Interviewer: The target is a cyclic nucleotide-binding domain-containing protein from unclassified bacteria.

Target sequence: MKNLFRKSPESHHKNGQSDLPAILSRVPIFENLSKREIAAVVRILHEREYQAEEIIFRENEPGMGMYIIQSGAVAIISESGQLQLSELSDGAFFGEVALLDDAPRSATAVAKSACKIFGFFQPDLFALMERDPQLGLKIVFKLARLIAERLRKTNQRAQELNQELQKIKSAGVTHAS

Starting minibinder sequence: MDLFSAAIKKFIKQLKEFYEEAKSQNGGGGGGKTALELLIFLIEMLKARAEEIKRLEEELKKS

In silico complex, binder last:
């Protein structure tokens, strides 16, 4: 049920589960935004709800943007590698590679619990950049910082794997013990 | 310091400089386009590294 227009002005948000501005202010790419700026972001997010075991997107589907978890747990799975890559929860984001890239999804995202999730899509980012360039630049800089941190972690992982492989192949070991 | 850590730090510094420059010029459109191009480059680096990890993990499984 999409209930953005239902409007229950009394007491909705008393638990904070539907308090989107508070949730967004805890998401790194939207932190330190003013009330006006948060309202502008809220207008471009796409709210979705998923039940446990529902697929949010599949590997090889067209990517359109990233998702932000308000509540729930999401598993990121490589179906081609038959491997769970990570599990994410409240305040986390995923799919960021597809935000500025039109390549297919490199993994499947599956709800592991009931989830409320917000989509942030490439056309909406570009429209925001046109309409409010200063806000758009703030978001781009914060997104770049978060992607750079993920790149640092990914680089460390690649170095570890490369060192393991070199130990096996260059040390004269023909079978890993 | 390894090459990727230095490149990431330099990239972030350049993005912050573009943001400050765009803010002082009242948000000229050129700053927005350049910032997006730098973000796209960073994402391409991340994709390439993720693919390398996938290949290394496959090689380790075959060892």
């Amino acid at each position: 049920m999409k209930n953005l227009f239902r409007k229950s002005p009394e007491s909705h948000h008393k638990n904070g589960q539907s308090d989107l501005p508070a949730i967004l202010s805890r998401v790194p790419i939207f932190e330190n935004l003013s009330k006006r700026e948060i309202a502008a972001v809220v207008r471009i997010l796409h709210e979705r709800e998923y039940q446990a075991e529902e697929i949010i997107f599949r590997e090889n589907e067209p990517g359109m943007g990233m998702y932000i978890i308000q509540s729930g747990a999401v598993a990121i799975i490589s179906e081609s590698g038959q491997l769970q890559l990570s599990e994410l929860s409240d305040g986390a984001f995923f799919g960021e590679v597809a935000l500025l890239d039109d390549a297919p999804r490199s993994a499947t995202a599956v709800a592991k619990s009931a989830c409320k999730i917000f989509g942030f899509f490439q056309p909406d980012l570009f429209a925001l950049m046109e309409r409010d360039p200063q806000l758009g630049l703030k978001i781009v800089f914060k997104l770049a910082r978060l992607i750079a941190e993920r790149l640092r972690k990914t680089n460390q992982r690649a170095q570890e794997l490369n060192q393991e492989l070199q130990k096996i192949k260059s040390a004269g070991v023909t079978h890993a013990s | 310091m390894d090459l990727f850590s230095a490149a990431i730090k330099k990239f972030i510094k350049q993005l912050k400089e573009f943001y400050e420059e765009a803010k002082s010029q009242n948000g000229g459109g050129g700053g927005g386009k350049t910032a997006l191009e730098l973000l796209i480059f960073l994402i391409e680096m991340l994709k390439a590294r993720a693919e390398e990890i996938k290949r290394l993990e496959e090689e380790l499984k075959k060892s």

All structures and outcomes here come from computation, not from laboratory measurement.

The first round puts L60T into the binder's second helix. What happens?

Designer: It is less likely to bind than the start, by the model. Threonine is more polar than leucine and less suited to helices, but neither design has a reliable pose, so contacts cannot explain the difference.

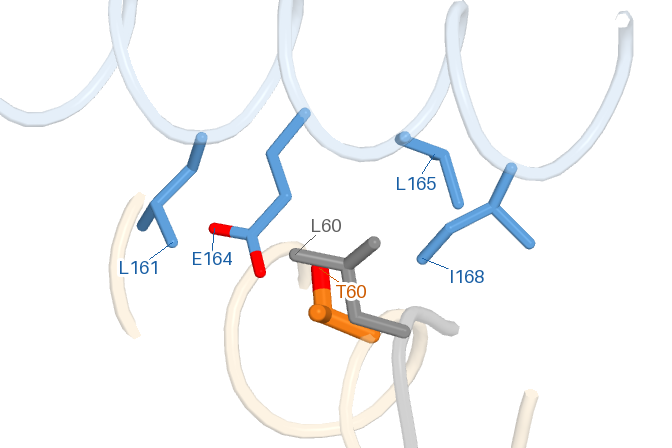
L60T near target L161, E164, L165 and I168, with the old side chain gray, the new one orange and target residues blue. Throughout, dashed lines are the polar contacts of just the one model drawn; the description keeps to bonds found in a majority of the models.

Interviewer: Next come A35R and K61F, also in the second helix.

Designer: The pair is predicted to destabilize the complex. One mutation adds a charge and the other swaps a charge for a ring, but the placement remains too uncertain to blame either.

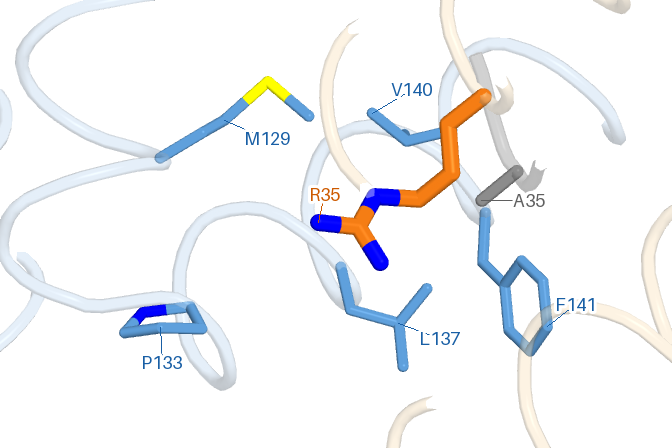
A35R beside target M129, P133, L137, V140 and F141.

Interviewer: What about D2V in the opening loop, with L15K in the first helix?

Designer: Predicted binding is about the same. With no dependable pose before or after, this says little about what either position tolerates.

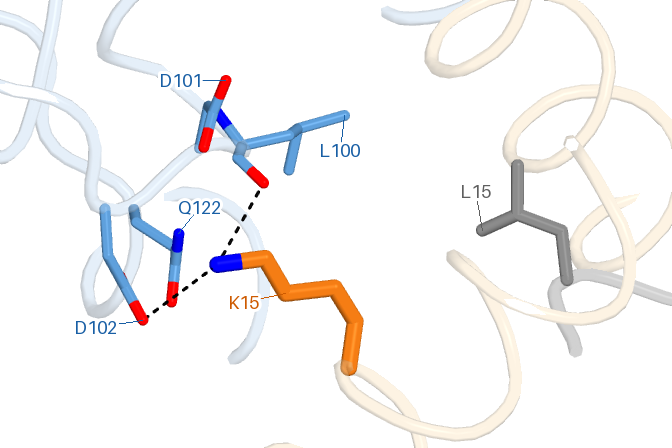
L15K, with the old binder laid onto the new pose, near target L100, D101, D102 and Q122.

Interviewer: And D2L, K23L, L39H and L46V together?

Designer: That variant is expected to be a weaker binder. Two charged residues become leucines, while two second-helix leucines become more polar or smaller. No trustworthy contacts show which matters.

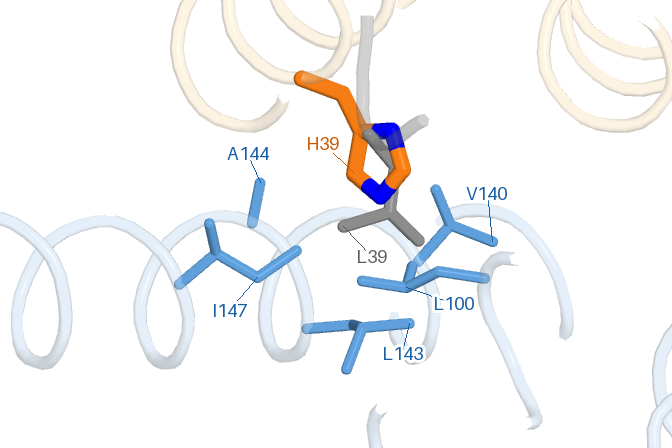
L39H among target L100, V140, L143, A144 and I147.

Interviewer: How do L42V and E59W fare?

Designer: They make binding less likely, by the model. The second helix loses bulk in one place and gains a large ring in another, but the pose is unresolved and the cause unclear.

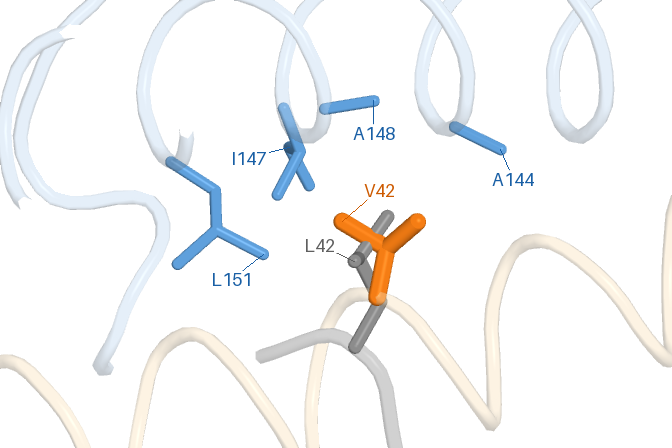
L42V beside target A144, I147, A148 and L151.

Interviewer: What does I43M do alone?

Designer: The prediction hardly moves. Methionine keeps this second-helix position hydrophobic and adds flexibility, without settling the binder anywhere. The start remains the running best.

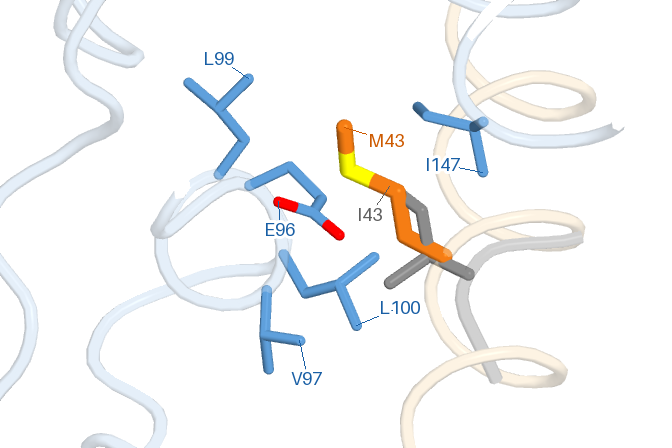
I43M near target E96, V97, L99, L100 and I147.

Interviewer: The next round pairs I40R with R49L.

Designer: These are predicted to stabilize the complex, and become part of the running best. A credible pose now appears. The binder's R40 lies against L100 in a target loop and forms a salt bridge with neighboring D101. Further along the second helix, L49 rests on T154 and N155 in a target helix.

Arginine plausibly suits the loop because it offers both a carbon chain for the leucine and a positive tip for the aspartate. Removing the charge at 49 may also help, since the target helix carries several arginines. Neither mutation is tested alone, so the credit is shared.

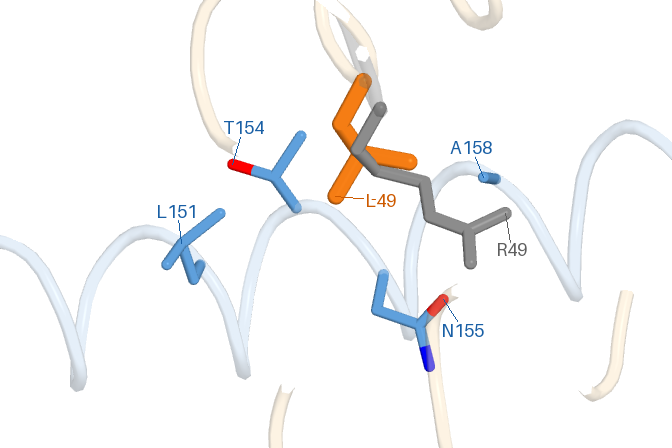
R49L beside target L151, T154, N155 and A158.

Interviewer: From there, what do R40Q and E57Y do?

Designer: The result is expected to be a much weaker binder, and the pose becomes unreliable. The binder's R40 pairs with target D101, while its E57 pairs with target R157 and touches L83 and L161. Neutral replacements can form neither salt bridge, a likely reason for the drop, though their separate costs are unknown.

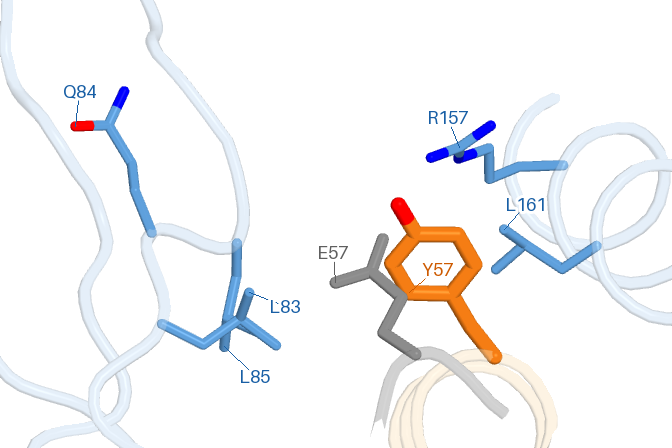
E57Y, with the variant laid onto the earlier design's pose, near target L83, Q84, L85, R157 and L161.

Interviewer: What about I8M with I43K?

Designer: They are predicted to destabilize the complex greatly, leaving no clear pose. In the running best, I8 on the first helix meets target L151, R152 and N155, and I43 nestles among target E96, V97, L100 and I147. Putting a charge into that mostly hydrophobic patch could be costly, but I8M may contribute too.

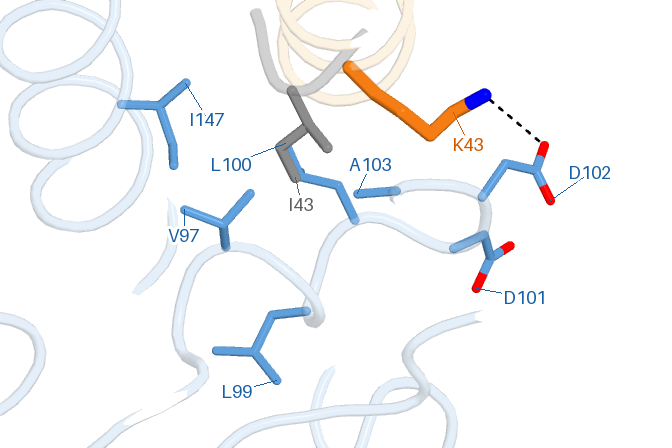
I43K near target V97, L99, L100, D101, D102, A103 and I147.

Interviewer: Now F18Y, L39F, L42M and L60V.

Designer: Binding becomes far less likely, by the model, and the placement is lost. Beforehand, the binder's F18 touches target L137, its L42 touches A144 and L151, and its L60 touches L161, E164 and L165. Its L39 fits among target L100, V140, L143 and A144, where a rigid ring might cause crowding. With four mutations, that is only a guess.

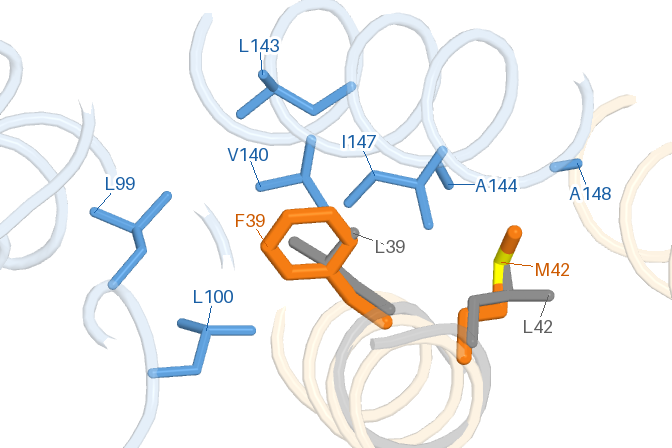
L39F and L42M among target L99, L100, V140, L143, A144, I147 and A148.

Interviewer: And L15K, L36Q, L39Y and K61F?

Designer: A much weaker binder is expected, with no convincing pose. The binder's L15 normally covers target F141 and A144, and its L36 covers F126 and M129. Polar replacements probably suit those oily surfaces poorly. Position 39 again receives a ring, and K61F removes the group that hydrogen bonds to the backbone of target G81. Any of these could contribute.

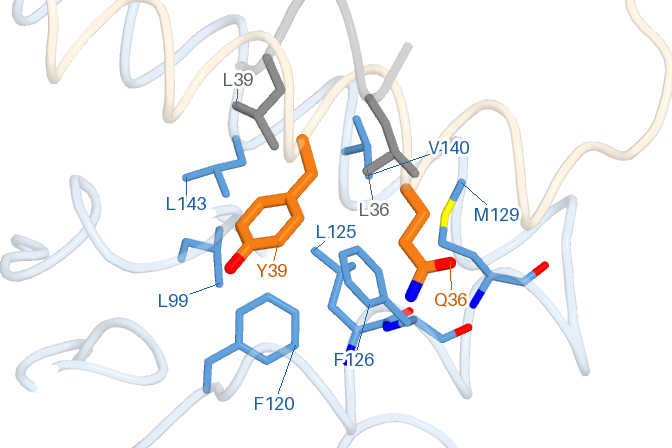
L39Y and L36Q, with the variant laid onto the earlier design's pose, near target L99, F120, L125, F126, M129, V140 and L143.

Interviewer: What happens with L46H by itself?

Designer: Predicted stability is essentially unchanged, so the running best keeps leucine. That leucine contacts target E96, R150 and L151. Histidine retains R150 and L151, gives up E96, and both touches and hydrogen bonds to T154. The site is partly polar, so the new bond may offset the loss of hydrophobic character.

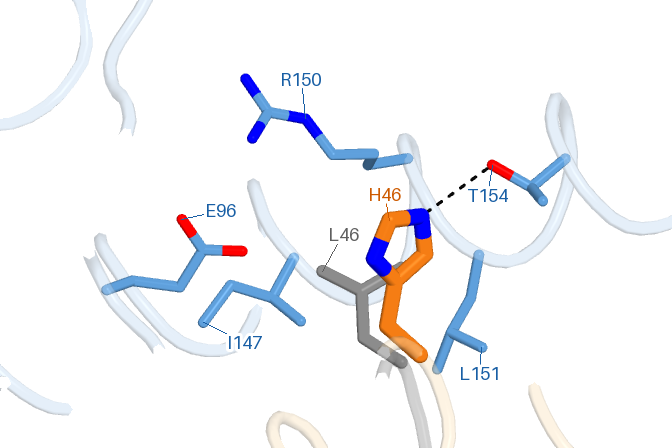
L46H beside target E96, I147, R150, L151 and T154.

Interviewer: Next are L15F, Y19F, A35F and K61S.

Designer: The model makes this variant far less likely to bind and cannot place it reliably. In the running best, L15 and Y19 both lean on target F141, A35 only grazes target L137 and V140, and K61 bonds to the target's G81 backbone. Alanine to phenylalanine is the largest size increase and may not fit, but the contacts do not identify a culprit.

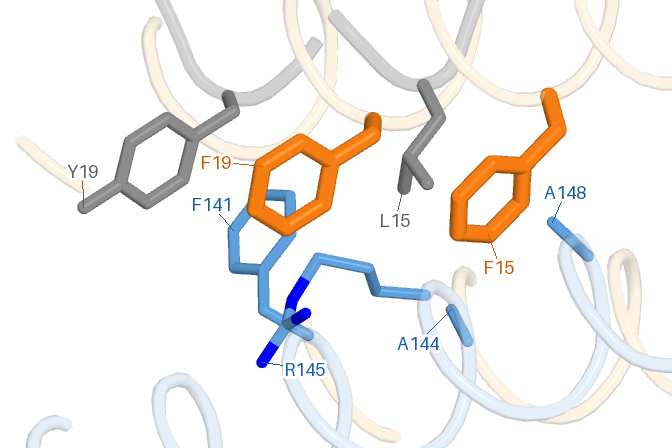
L15F and Y19F, with the variant laid onto the earlier design's pose, near target F141, A144, R145 and A148.

Interviewer: How about I43F, L46H, L49N and E57R?

Designer: Together they are predicted to destabilize the complex, and the pose turns uncertain. L46H is neutral alone, which points toward the others or the combination. I43F adds bulk by target V97 and I147, L49N makes the contact with target T154 and N155 polar, and E57R turns the salt bridge with target R157 into a possible repulsion.

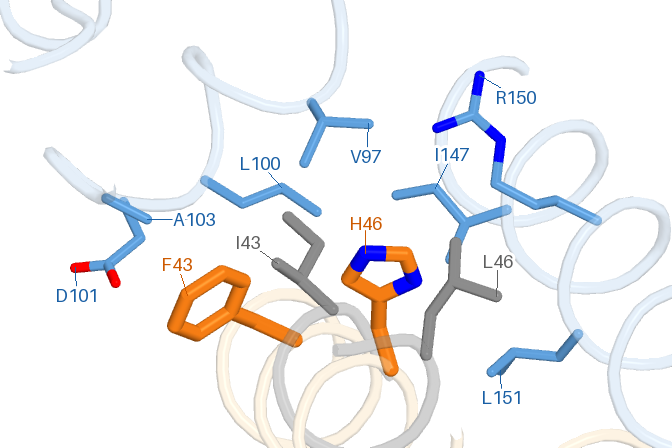
I43F and L46H near target V97, L100, D101, A103, I147, R150 and L151.

Interviewer: And R40L, L42I, I43V and L46V?

Designer: That is expected to be a far weaker binder, without a dependable pose. R40L removes the charge that pairs with target D101. The two valines shorten side chains reaching toward target V97, I147 and L151, while L42I reshapes the contact with target A144 and L151. Staying hydrophobic is evidently not enough, perhaps because charge and reach both matter.

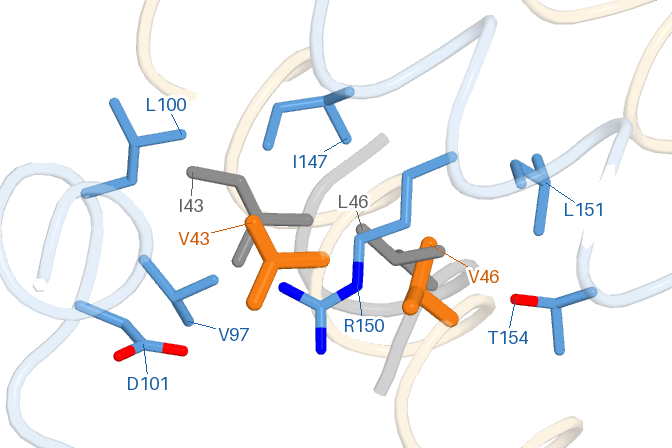
I43V and L46V near target V97, L100, D101, I147, R150, L151 and T154.

Interviewer: What does I8T do?

Designer: It leaves predicted binding roughly level and is not carried forward. Isoleucine touches target L151, R152 and N155, whereas the smaller threonine makes no consistent contact. The binder's L15 and Y19 also lose touch with target F141. The contacts do not explain why this costs so little, though the first helix may contribute less in this design.

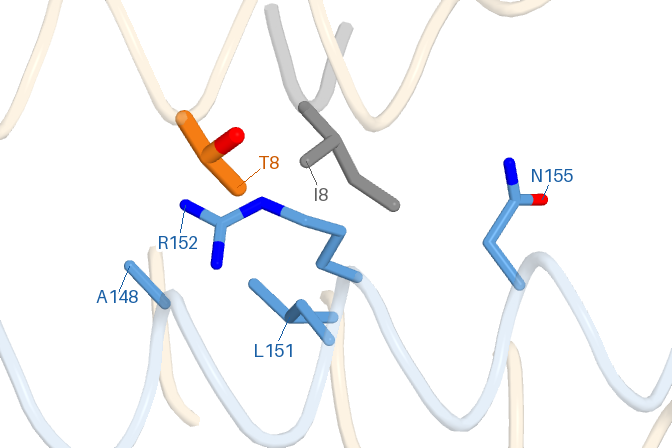
I8T beside target A148, L151, R152 and N155.

Interviewer: Now I12M, G28F, A35V and L60V.

Designer: These are predicted to stabilize the complex greatly, giving a new running best. On the binder's first helix, I12 touches only target A148, while the longer M12 spans A144, R145 and A148. In the connecting loop, G28 has no lasting contact, but F28 lies on target M129 and P133. V35 sits against target L137, which alanine only brushes. V60 keeps target E164 and L165 but loses L161.

Elsewhere, the binder's R40 gains a hydrogen bond to the backbone of target L100, and its I43 leaves target E96. Its K54 trades hydrogen bonds to target S78 and S80 for one to the S106 backbone. Broader hydrophobic coverage is a reasonable explanation, but no mutation is isolated. L60V also appears in an unfavorable round, so it may just be tolerated.

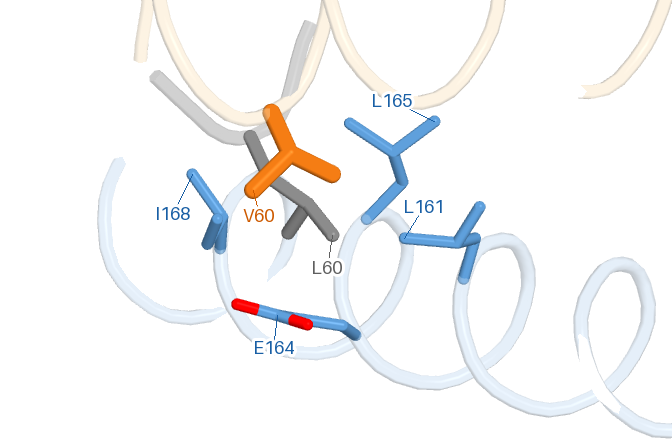
L60V near target L161, E164, L165 and I168.

Interviewer: And L15Y on top of those?

Designer: This is expected to be a stronger binder, and it becomes the running best. Tyrosine contacts target F141 and A144, as leucine does, but new contacts appear nearby: binder M12 with target F141, Y19 with K138, and V35 with V140. The larger side chain may seat the binder more snugly on that target helix. Since L15F comes in an unfavorable combination on an earlier design, this does not show that any ring will do.

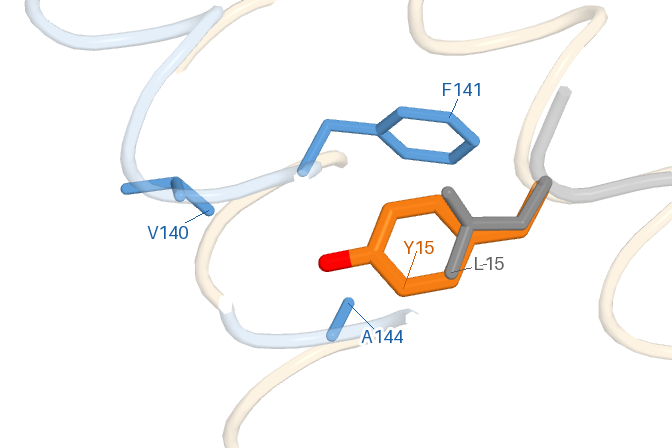
L15Y beside target V140, F141 and A144.

Interviewer: Which design is best overall?

Designer: The one carrying I12M, L15Y, G28F, A35V, I40R, R49L and L60V. It has a confident predicted interface and is far more likely to bind than the start, by the model, although F28 no longer shows a steady target contact.

Final sequence: MDLFSAAIKKFMKQYKEFYEEAKSQNGFGGGGKTVLELLRFLIEMLKALAEEIKRLEEEVKKS

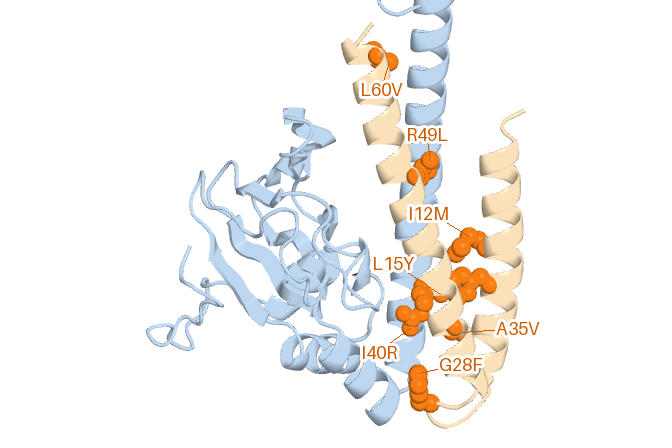
The whole final complex, with the target pale blue, the binder pale orange and side chains that differ from the start as orange spheres.

Interviewer: What does this target want from a binder?

Designer: The predictions favor two helices covering the target's helical surface from L137 to I168, along with its loop around V97 to D101. On the binder's first helix, they favor M12, Y15 and Y19 around target F141, with tyrosine at 15 the only gain traced to a single mutation.

On the second helix, they favor a modest hydrophobic residue such as valine at 35, and aliphatic side chains at 36, 39, 42 and 43 against target M129, V140, A144 and I147. L49, I53, L56 and V60 continue that stripe toward target L165. Position 46 accepts leucine or histidine. Two salt bridges flank the packing, binder R40 with target D101 and binder E57 with target R157.

The predictions disfavor combinations that remove those charges, put rings at 39 or 43, make 36 or 43 polar, or shorten 43 and 46. Those warnings come from grouped mutations, so each is provisional.